# Changing a minibinder against the Obg domain

The target is the Obg domain of GTPase Obg from Picosynechococcus sp.

Target sequence: MQFIDHAEIEVIAGKGGDGIVAFRREKYVPAGGPAGGNGGWGGSVIFRAEENLQTLLDFRYARTFKAQDGERGGPNNCTGASGEDLIVDVPCGTVIYDRETDEEIGDLVFHGQIFCVAKGGKGGLGNKHFLSNKNRAPEYALPGLEGEIKQLRLELKLL

Starting binder sequence: MELFEDTVEGRERARDDVAAILEEAEETGDARRLREKFRRLAKRFVNKKALREQEAIVERAARQIDREQ

Here is the predicted structure of the unmutated complex.
Amino acid sequence: MQFIDHAEIEVIAGKGGDGIVAFRREKYVPAGGPAGGNGGWGGSVIFRAEENLQTLLDFRYARTFKAQDGERGGPNNCTGASGEDLIVDVPCGTVIYDRETDEEIGDLVFHGQIFCVAKGGKGGLGNKHFLSNKNRAPEYALPGLEGEIKQLRLELKLL
Amino acid sequence: MELFEDTVEGRERARDDVAAILEEAEETGDARRLREKFRRLAKRFVNKKALREQEAIVERAARQIDREQ
């Protein structure tokens, strides 16, 4: 097995889901109050130290890691599901650098140690959020936010 | 003047500030003040796509408030 101690990868956290505009619909009632739910959080990309990994070889073949986007809010005040985090196993002793800033951003030493390398985006706000005494039927919502995208350099310490 | 950086943190601050002026306008019913406050926030946006998106939402809210006086 070839030993690789250096890799360059891209990690892409998920976008937050949009909040929506929706109104309650009840049988035989012409108009209902706001019911648009918030969007879910986008999933984060998380590194986890794994003692049974001893090389960065897998990162020669898989170079882009994308976590799931959050879902849009739903009717009936339904918050959209948050996107699943993406867990990427790395060897114990992996140091993480941001390639754009050239800064060390993480150091995974012990088995089971985790580090979030890219944070998912916050979900949007549905029209229900804006209900008030003076605005009983808000017709607007806020979109979800983009998550982090990072270009990373991984280095495996052997000492 | 503190700009909204095109980072996760900057985007969150911008969204929170826009939500706050919308919430204030809902409490006061004052669309003119909403537009004025957003005009000041708008100068802090670096990302033009984000600015246009928020501007459309704020204007939609302001028109609704005017309609419901």

All structures and effects on binding described here come from computation rather than measurement.

## Lysine in place of Glu26

Problem: What does lysine in place of Glu26, in the binder's first helix, do to the starting design?

Solution: The variant is far inferior by the score. Glutamate hydrogen-bonds to target Tyr140 and, through its backbone, to Ser132. Lysine lies against target Phe130, Ser132 and Asn135 and bonds to the Phe130 backbone, which apparently does not make up for the lost bonds.

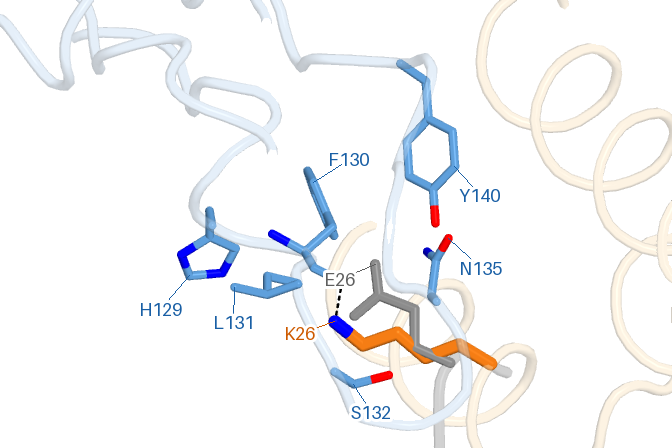
Lysine (new side chain, orange) in place of Glu26 (old, gray), with target residues including Phe130, Ser132, Asn135 and Tyr140 in blue. Dashes in these pictures mark polar contacts in a single prediction; the text goes by what most predictions agree on, which may be fewer bonds.

## Tyrosine in place of Arg67

Problem: How does tyrosine fare in place of Arg67, in the binder's third helix?

Solution: It is about level with the starting design by the score. Arginine forms a salt bridge with target Glu139, whereas tyrosine finds no lasting partner, suggesting that the bridge contributes little.

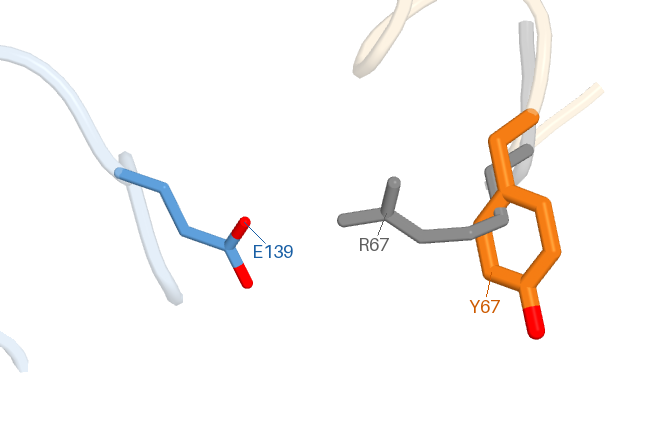
Tyrosine in place of Arg67, with target Glu139.

## Glutamine in place of Arg15

Problem: What comes of glutamine in place of Arg15, in the binder's first helix?

Solution: This design is far superior by the score and becomes the parent sequence, on which further changes are made. Arginine touches target Leu125, Leu142 and Leu145 and bonds to the Gly123 backbone, but brings its positive charge close to Lys122. Neutral glutamine stays against target Leu142 and Leu145 and hydrogen-bonds to the Pro143 backbone, while binder Glu26 settles against target Tyr140. Relief of repulsion and the new bond may both contribute.

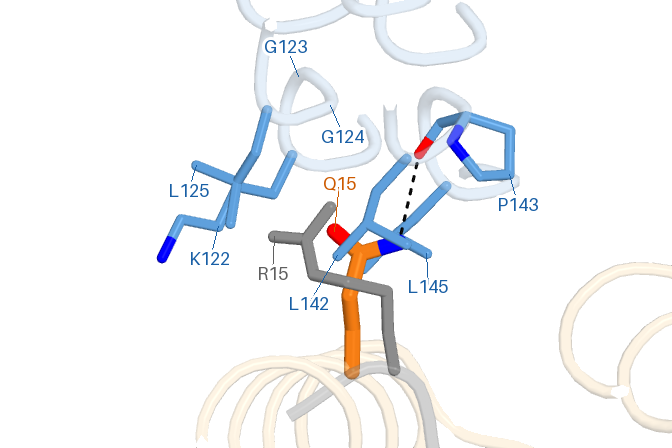
Glutamine in place of Arg15, with target Lys122, Gly123, Leu125, Leu142, Pro143 and Leu145.

## Glutamine in place of Glu26

Problem: How does the binder respond to glutamine in place of Glu26?

Solution: By the score it roughly matches the parent sequence, and the change is not kept. Glutamine preserves the hydrogen bonds to target Ser132, Asn135 and Tyr140 and adds contact with Phe130. Hydrogen bonding seems to matter more here than negative charge.

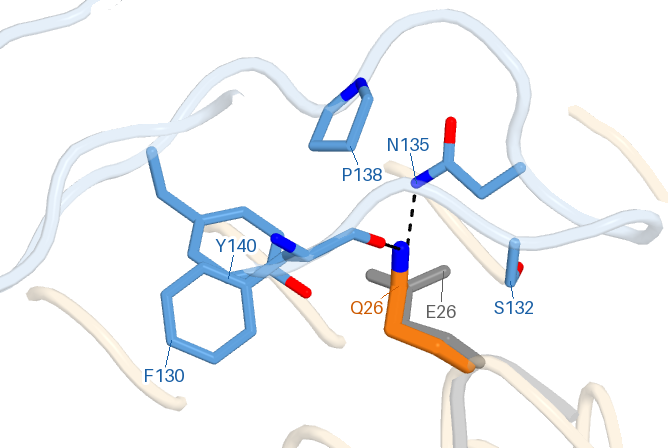
Glutamine in place of Glu26, with target Phe130, Ser132, Asn135 and Tyr140.

## Phenylalanine in place of Gln64

Problem: What happens with phenylalanine in place of Gln64, in the binder's third helix?

Solution: The result is far inferior by the score. Glutamine hydrogen-bonds to target Asn135 and the backbone of Ala137 and Glu139. Phenylalanine cannot be placed reliably, so its contacts are uncertain, but its ring lacks the polar groups that this loop probably requires.

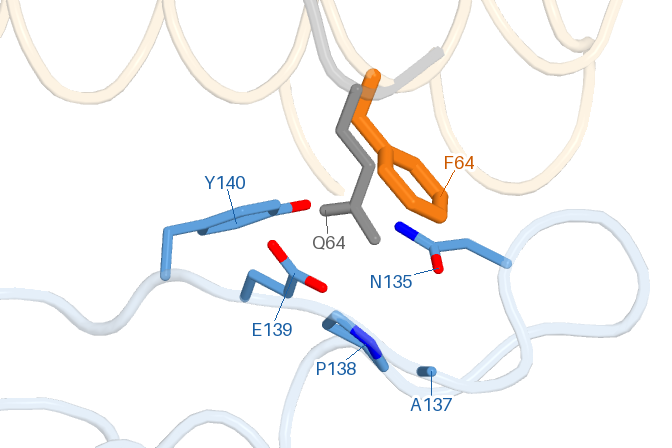
Phenylalanine in place of Gln64, with target Asn135, Ala137, Pro138 and Glu139.

## Isoleucine in place of Ala61

Problem: What is the effect of isoleucine in place of Ala61, also in the binder's third helix?

Solution: By the score, isoleucine is far inferior. Either residue rests on target Tyr140, but with isoleucine, binder Leu22, Glu23 and Glu26 lose their respective contacts with target Phe130, His129 and Ser132. New contacts, including a salt bridge from binder Glu53 to target Lys15, do not compensate. The larger, branched side chain probably shifts how the binder sits.

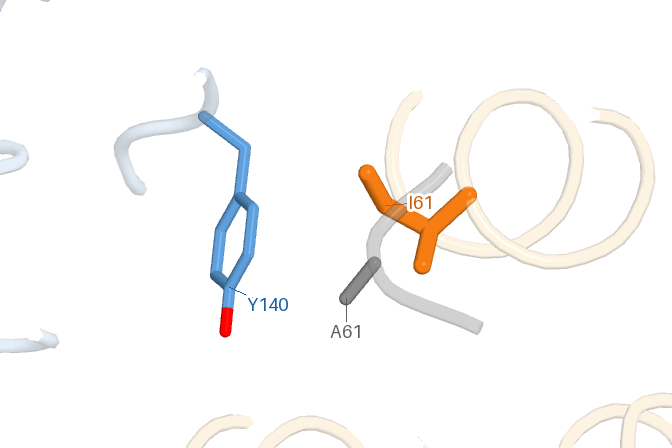
Isoleucine in place of Ala61, with target Tyr140.

## Proline in place of Val8

Problem: How does proline do in place of Val8, early in the binder's first helix?

Solution: It is inferior by the score. Valine lies against target Gly147 and Glu148, while proline reaches only Glu148, and binder Arg11 loses its packing and hydrogen bond with target Glu146. Proline's rigid ring may reposition this end of the helix.

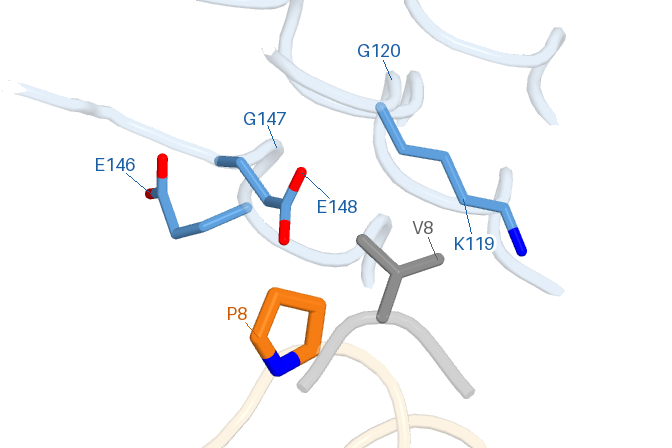
Proline in place of Val8, with target Lys119, Glu146, Gly147 and Glu148.

## Lysine in place of Arg67

Problem: What follows from lysine in place of the binder's Arg67?

Solution: The score is essentially unchanged, and arginine stays. Lysine keeps the positive charge but does not hold the salt bridge to target Glu139. As in the tyrosine trial, that bridge appears dispensable.

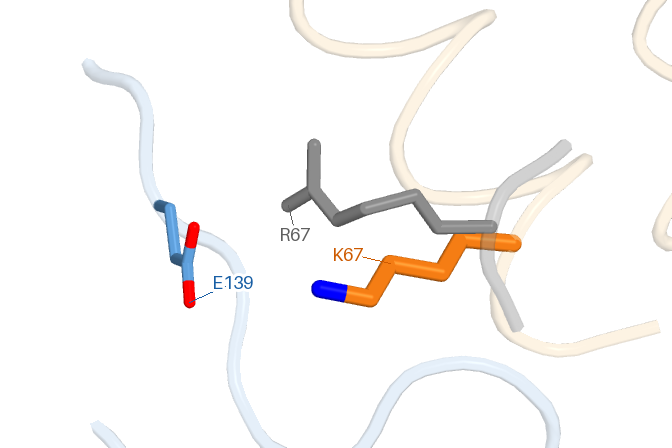
Lysine in place of Arg67, with target Glu139.

## Aspartate in place of Glu9

Problem: What does aspartate do in place of Glu9, in the binder's first helix?

Solution: The two are comparable by the score, so glutamate remains. In the parent sequence it forms a salt bridge with target Lys119, which the shorter aspartate only grazes. This charge pair also seems to add little.

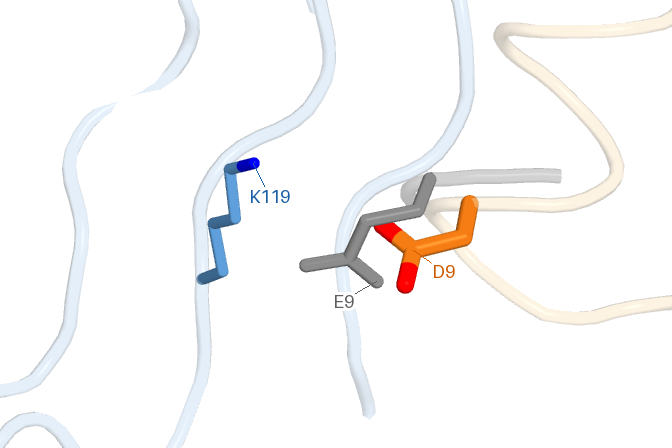
Aspartate in place of Glu9, with target Lys119.

## Glycine in place of Glu23

Problem: How does glycine in place of Glu23, in the binder's first helix, affect the design?

Solution: The design is inferior by the score. Glutamate hydrogen-bonds to target His129 and leans on Phe130. Glycine, with no side chain, does neither, and binder Glu26 stops packing against target Tyr140. Glycine's flexibility may also loosen the helix.

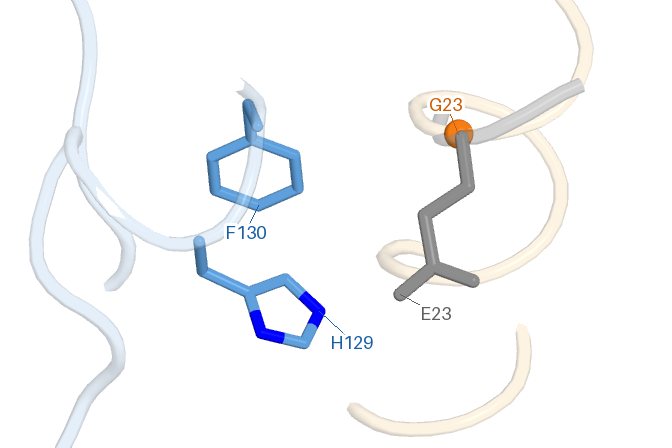
Glycine in place of Glu23, with target His129 and Phe130.

## Histidine in place of Gln64

Problem: What results from histidine in place of the binder's Gln64?

Solution: Histidine is far inferior by the score. It retains a hydrogen bond to target Asn135 but loses those to the backbone of Ala137 and Glu139, along with the packing against Pro138 and Glu139. Polarity alone seems insufficient, perhaps because a ring cannot present its donor and acceptor as glutamine's amide does.

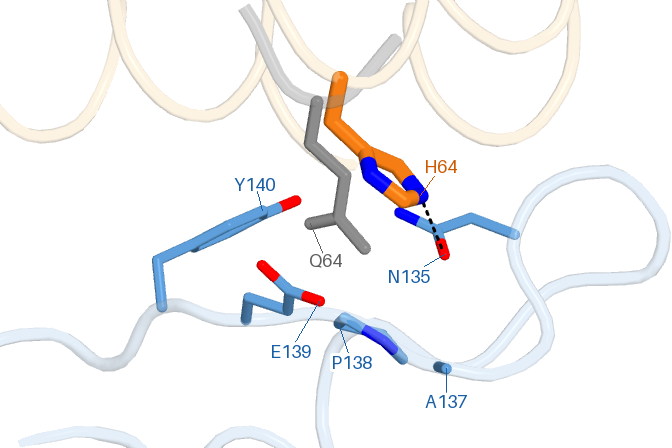
Histidine in place of Gln64, with target Asn135, Ala137, Pro138 and Glu139.

## Aspartate in place of Leu22

Problem: How does aspartate fare in place of Leu22, in the binder's first helix?

Solution: By the score, this variant is far inferior. Leucine nestles against the aromatic rings of target Phe130 and Tyr140, while the position of aspartate is uncertain. A short, charged side chain probably suits this patch poorly, since it would shed water while covering less of the rings.

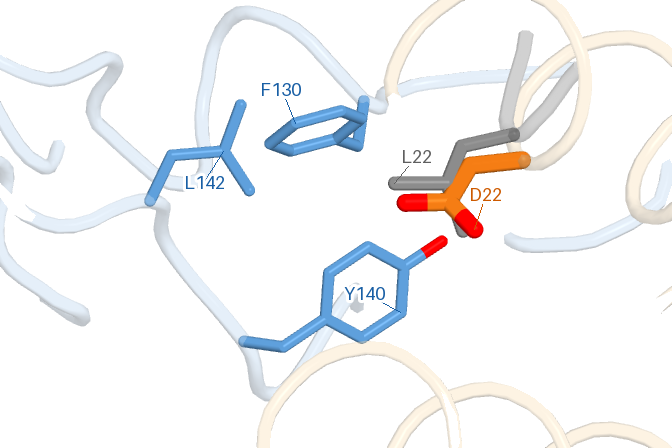
Aspartate in place of Leu22, with target Phe130, Tyr140 and Leu142.

## Lysine in place of Gln64

Problem: What comes of lysine in place of the binder's Gln64?

Solution: It is far inferior to the parent sequence by the score. Lysine gains a salt bridge with target Glu139 but gives up the hydrogen bonds to Asn135 and the loop backbone. Together with phenylalanine and histidine, this suggests that the site depends on glutamine's particular bonding pattern.

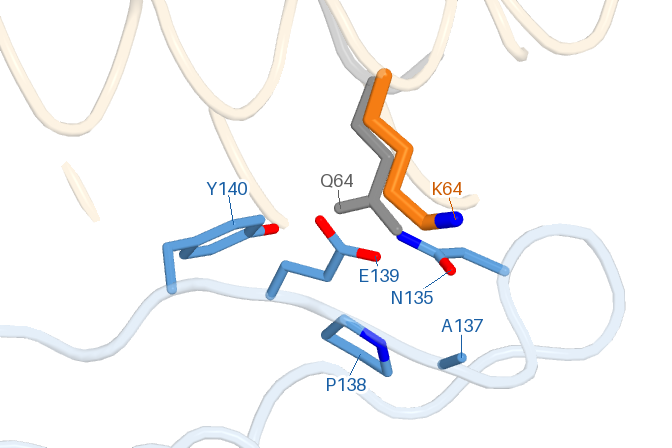
Lysine in place of Gln64, with target Asn135, Ala137 and Glu139.

## Aspartate in place of Glu26

Problem: What happens with aspartate in place of the binder's Glu26?

Solution: The variant is on a par with the parent sequence by the score and is not carried forward. Although shorter, aspartate keeps the hydrogen bonds to target Ser132, Asn135 and Tyr140. Neither it nor binder Ile57 now packs against target Tyr140, a loss that appears tolerable while those bonds hold.

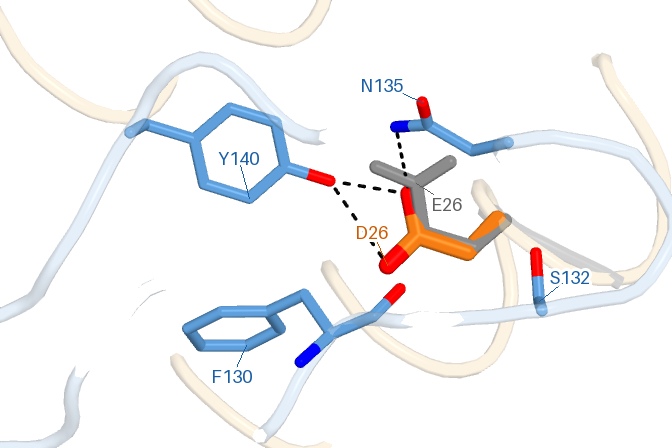
Aspartate in place of Glu26, with target Ser132, Asn135 and Tyr140.

## Tryptophan in place of Glu27

Problem: What is the effect of tryptophan in place of Glu27, late in the binder's first helix?

Solution: Tryptophan is far inferior by the score. Glutamate only brushes target Ser132 and Lys134, and tryptophan makes similarly faint contact with Asn133 and Lys134. The contacts do not explain this result.

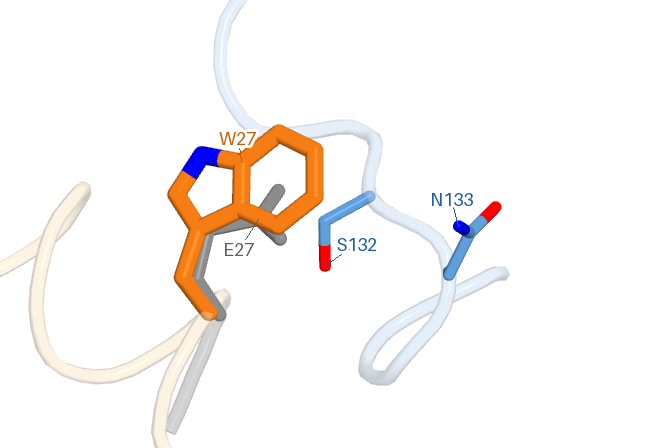
Tryptophan in place of Glu27, with target Ser132 and Asn133.

## Isoleucine in place of Glu12

Problem: How does isoleucine do in place of Glu12, in the binder's first helix?

Solution: It is superior by the score, and Ile12 joins Gln15 in the parent sequence. Glutamate lies against target Lys122 and Leu145 without forming a salt bridge, and isoleucine touches just Lys122. It may suit the hydrocarbon part of that lysine better, though the contacts alone do not establish why it helps.

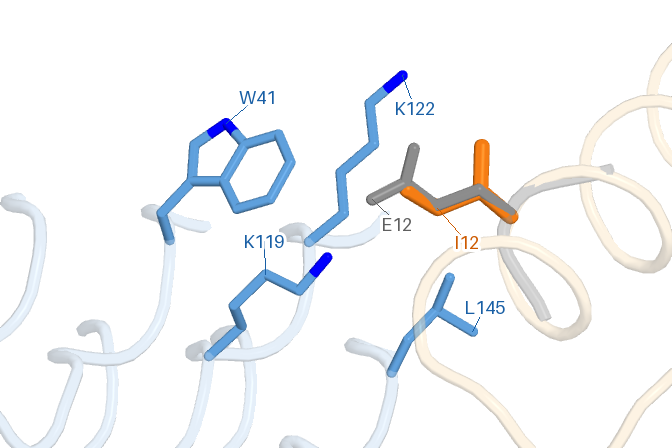
Isoleucine in place of Glu12, with target Trp41, Lys119, Lys122 and Leu145.

## Proline in place of Leu22

Problem: What follows from proline in place of the binder's Leu22?

Solution: The outcome is far inferior by the score. Leucine covers target Phe130 and Tyr140, whereas proline has no dependable placement. Like aspartate, it probably forfeits that hydrophobic packing, and its missing backbone amide hydrogen may also disrupt the helix.

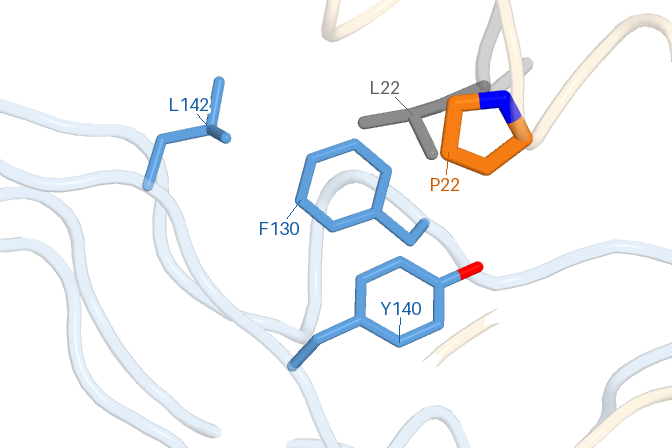
Proline in place of Leu22, with target Phe130, Tyr140 and Leu142.

## Tryptophan in place of Val18

Problem: What does tryptophan do in place of Val18, in the binder's first helix?

Solution: By the score, the design is far inferior. Valine makes no lasting contact with the target, while tryptophan reaches its Leu142. Binder Gln15 then leaves target Leu142 and Pro143 to bond with Lys122 and Gly123, and binder Glu23 comes off target Phe130. The bulky ring seems to gain its contact by displacing a well-placed neighbor.

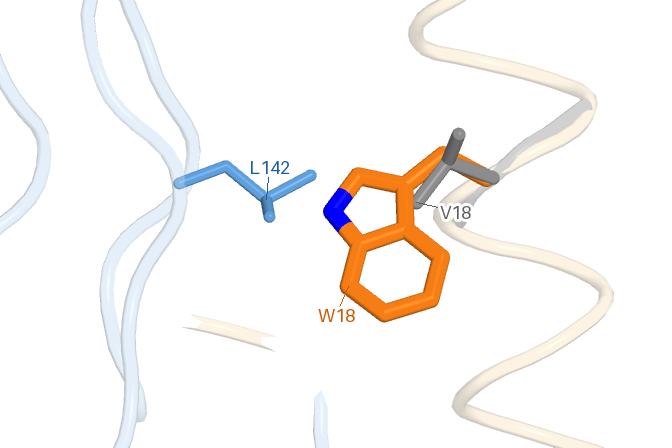
Tryptophan in place of Val18, with target Leu142.

## Leucine in place of Glu26

Problem: How does the binder respond to leucine in place of Glu26?

Solution: Leucine is far inferior by the score. It fits against target Phe130, Asn135 and Tyr140, but the hydrogen bonds to Ser132, Asn135 and Tyr140 disappear. Glutamine and aspartate keep these bonds, while lysine and leucine lack them, so the bonds probably explain the preference here.

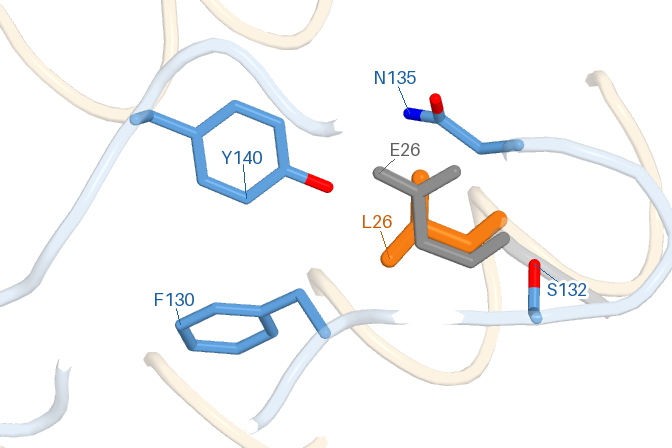
Leucine in place of Glu26, with target Phe130, Ser132, Asn135 and Tyr140.

## The resulting design

The best design carries glutamine in place of Arg15 and isoleucine in place of Glu12. It is far superior to the start by the score, and its interface is predicted with confidence.

Final binder sequence: MELFEDTVEGRIRAQDDVAAILEEAEETGDARRLREKFRRLAKRFVNKKALREQEAIVERAARQIDREQ

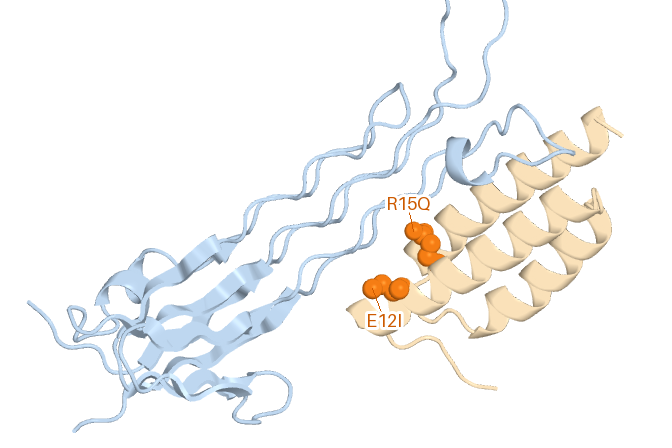
The final complex, with the target pale blue, the binder pale orange and the changed side chains, Ile12 and Gln15, as orange spheres.

## What this target wants from a binder

The predictions favor a binder that lays its first and third helices against the target's loops, combining hydrophobic packing with well-placed hydrogen bonds. Binder Leu22 covers target Phe130 and Tyr140, with a small Ala61 also against Tyr140. Binder position 64 prefers glutamine for target Asn135 and the adjoining backbone. Position 26 accepts glutamate, glutamine or aspartate to bond with target Asn135 and Tyr140.

Near target Lys122, the favored binder residues are neutral Gln15 and hydrophobic Ile12. Binder Val8 and Glu23 appear to give useful support, whereas the salt bridges from Glu9 and Arg67 seem optional.

On the binder, the predictions argue against arginine at 15, lysine or leucine at 26, aspartate at 22, and phenylalanine, histidine or lysine at 64. They also disfavor proline at 8 or 22, glycine at 23, and added bulk at 18, 27 or 61, even where it brings new contacts.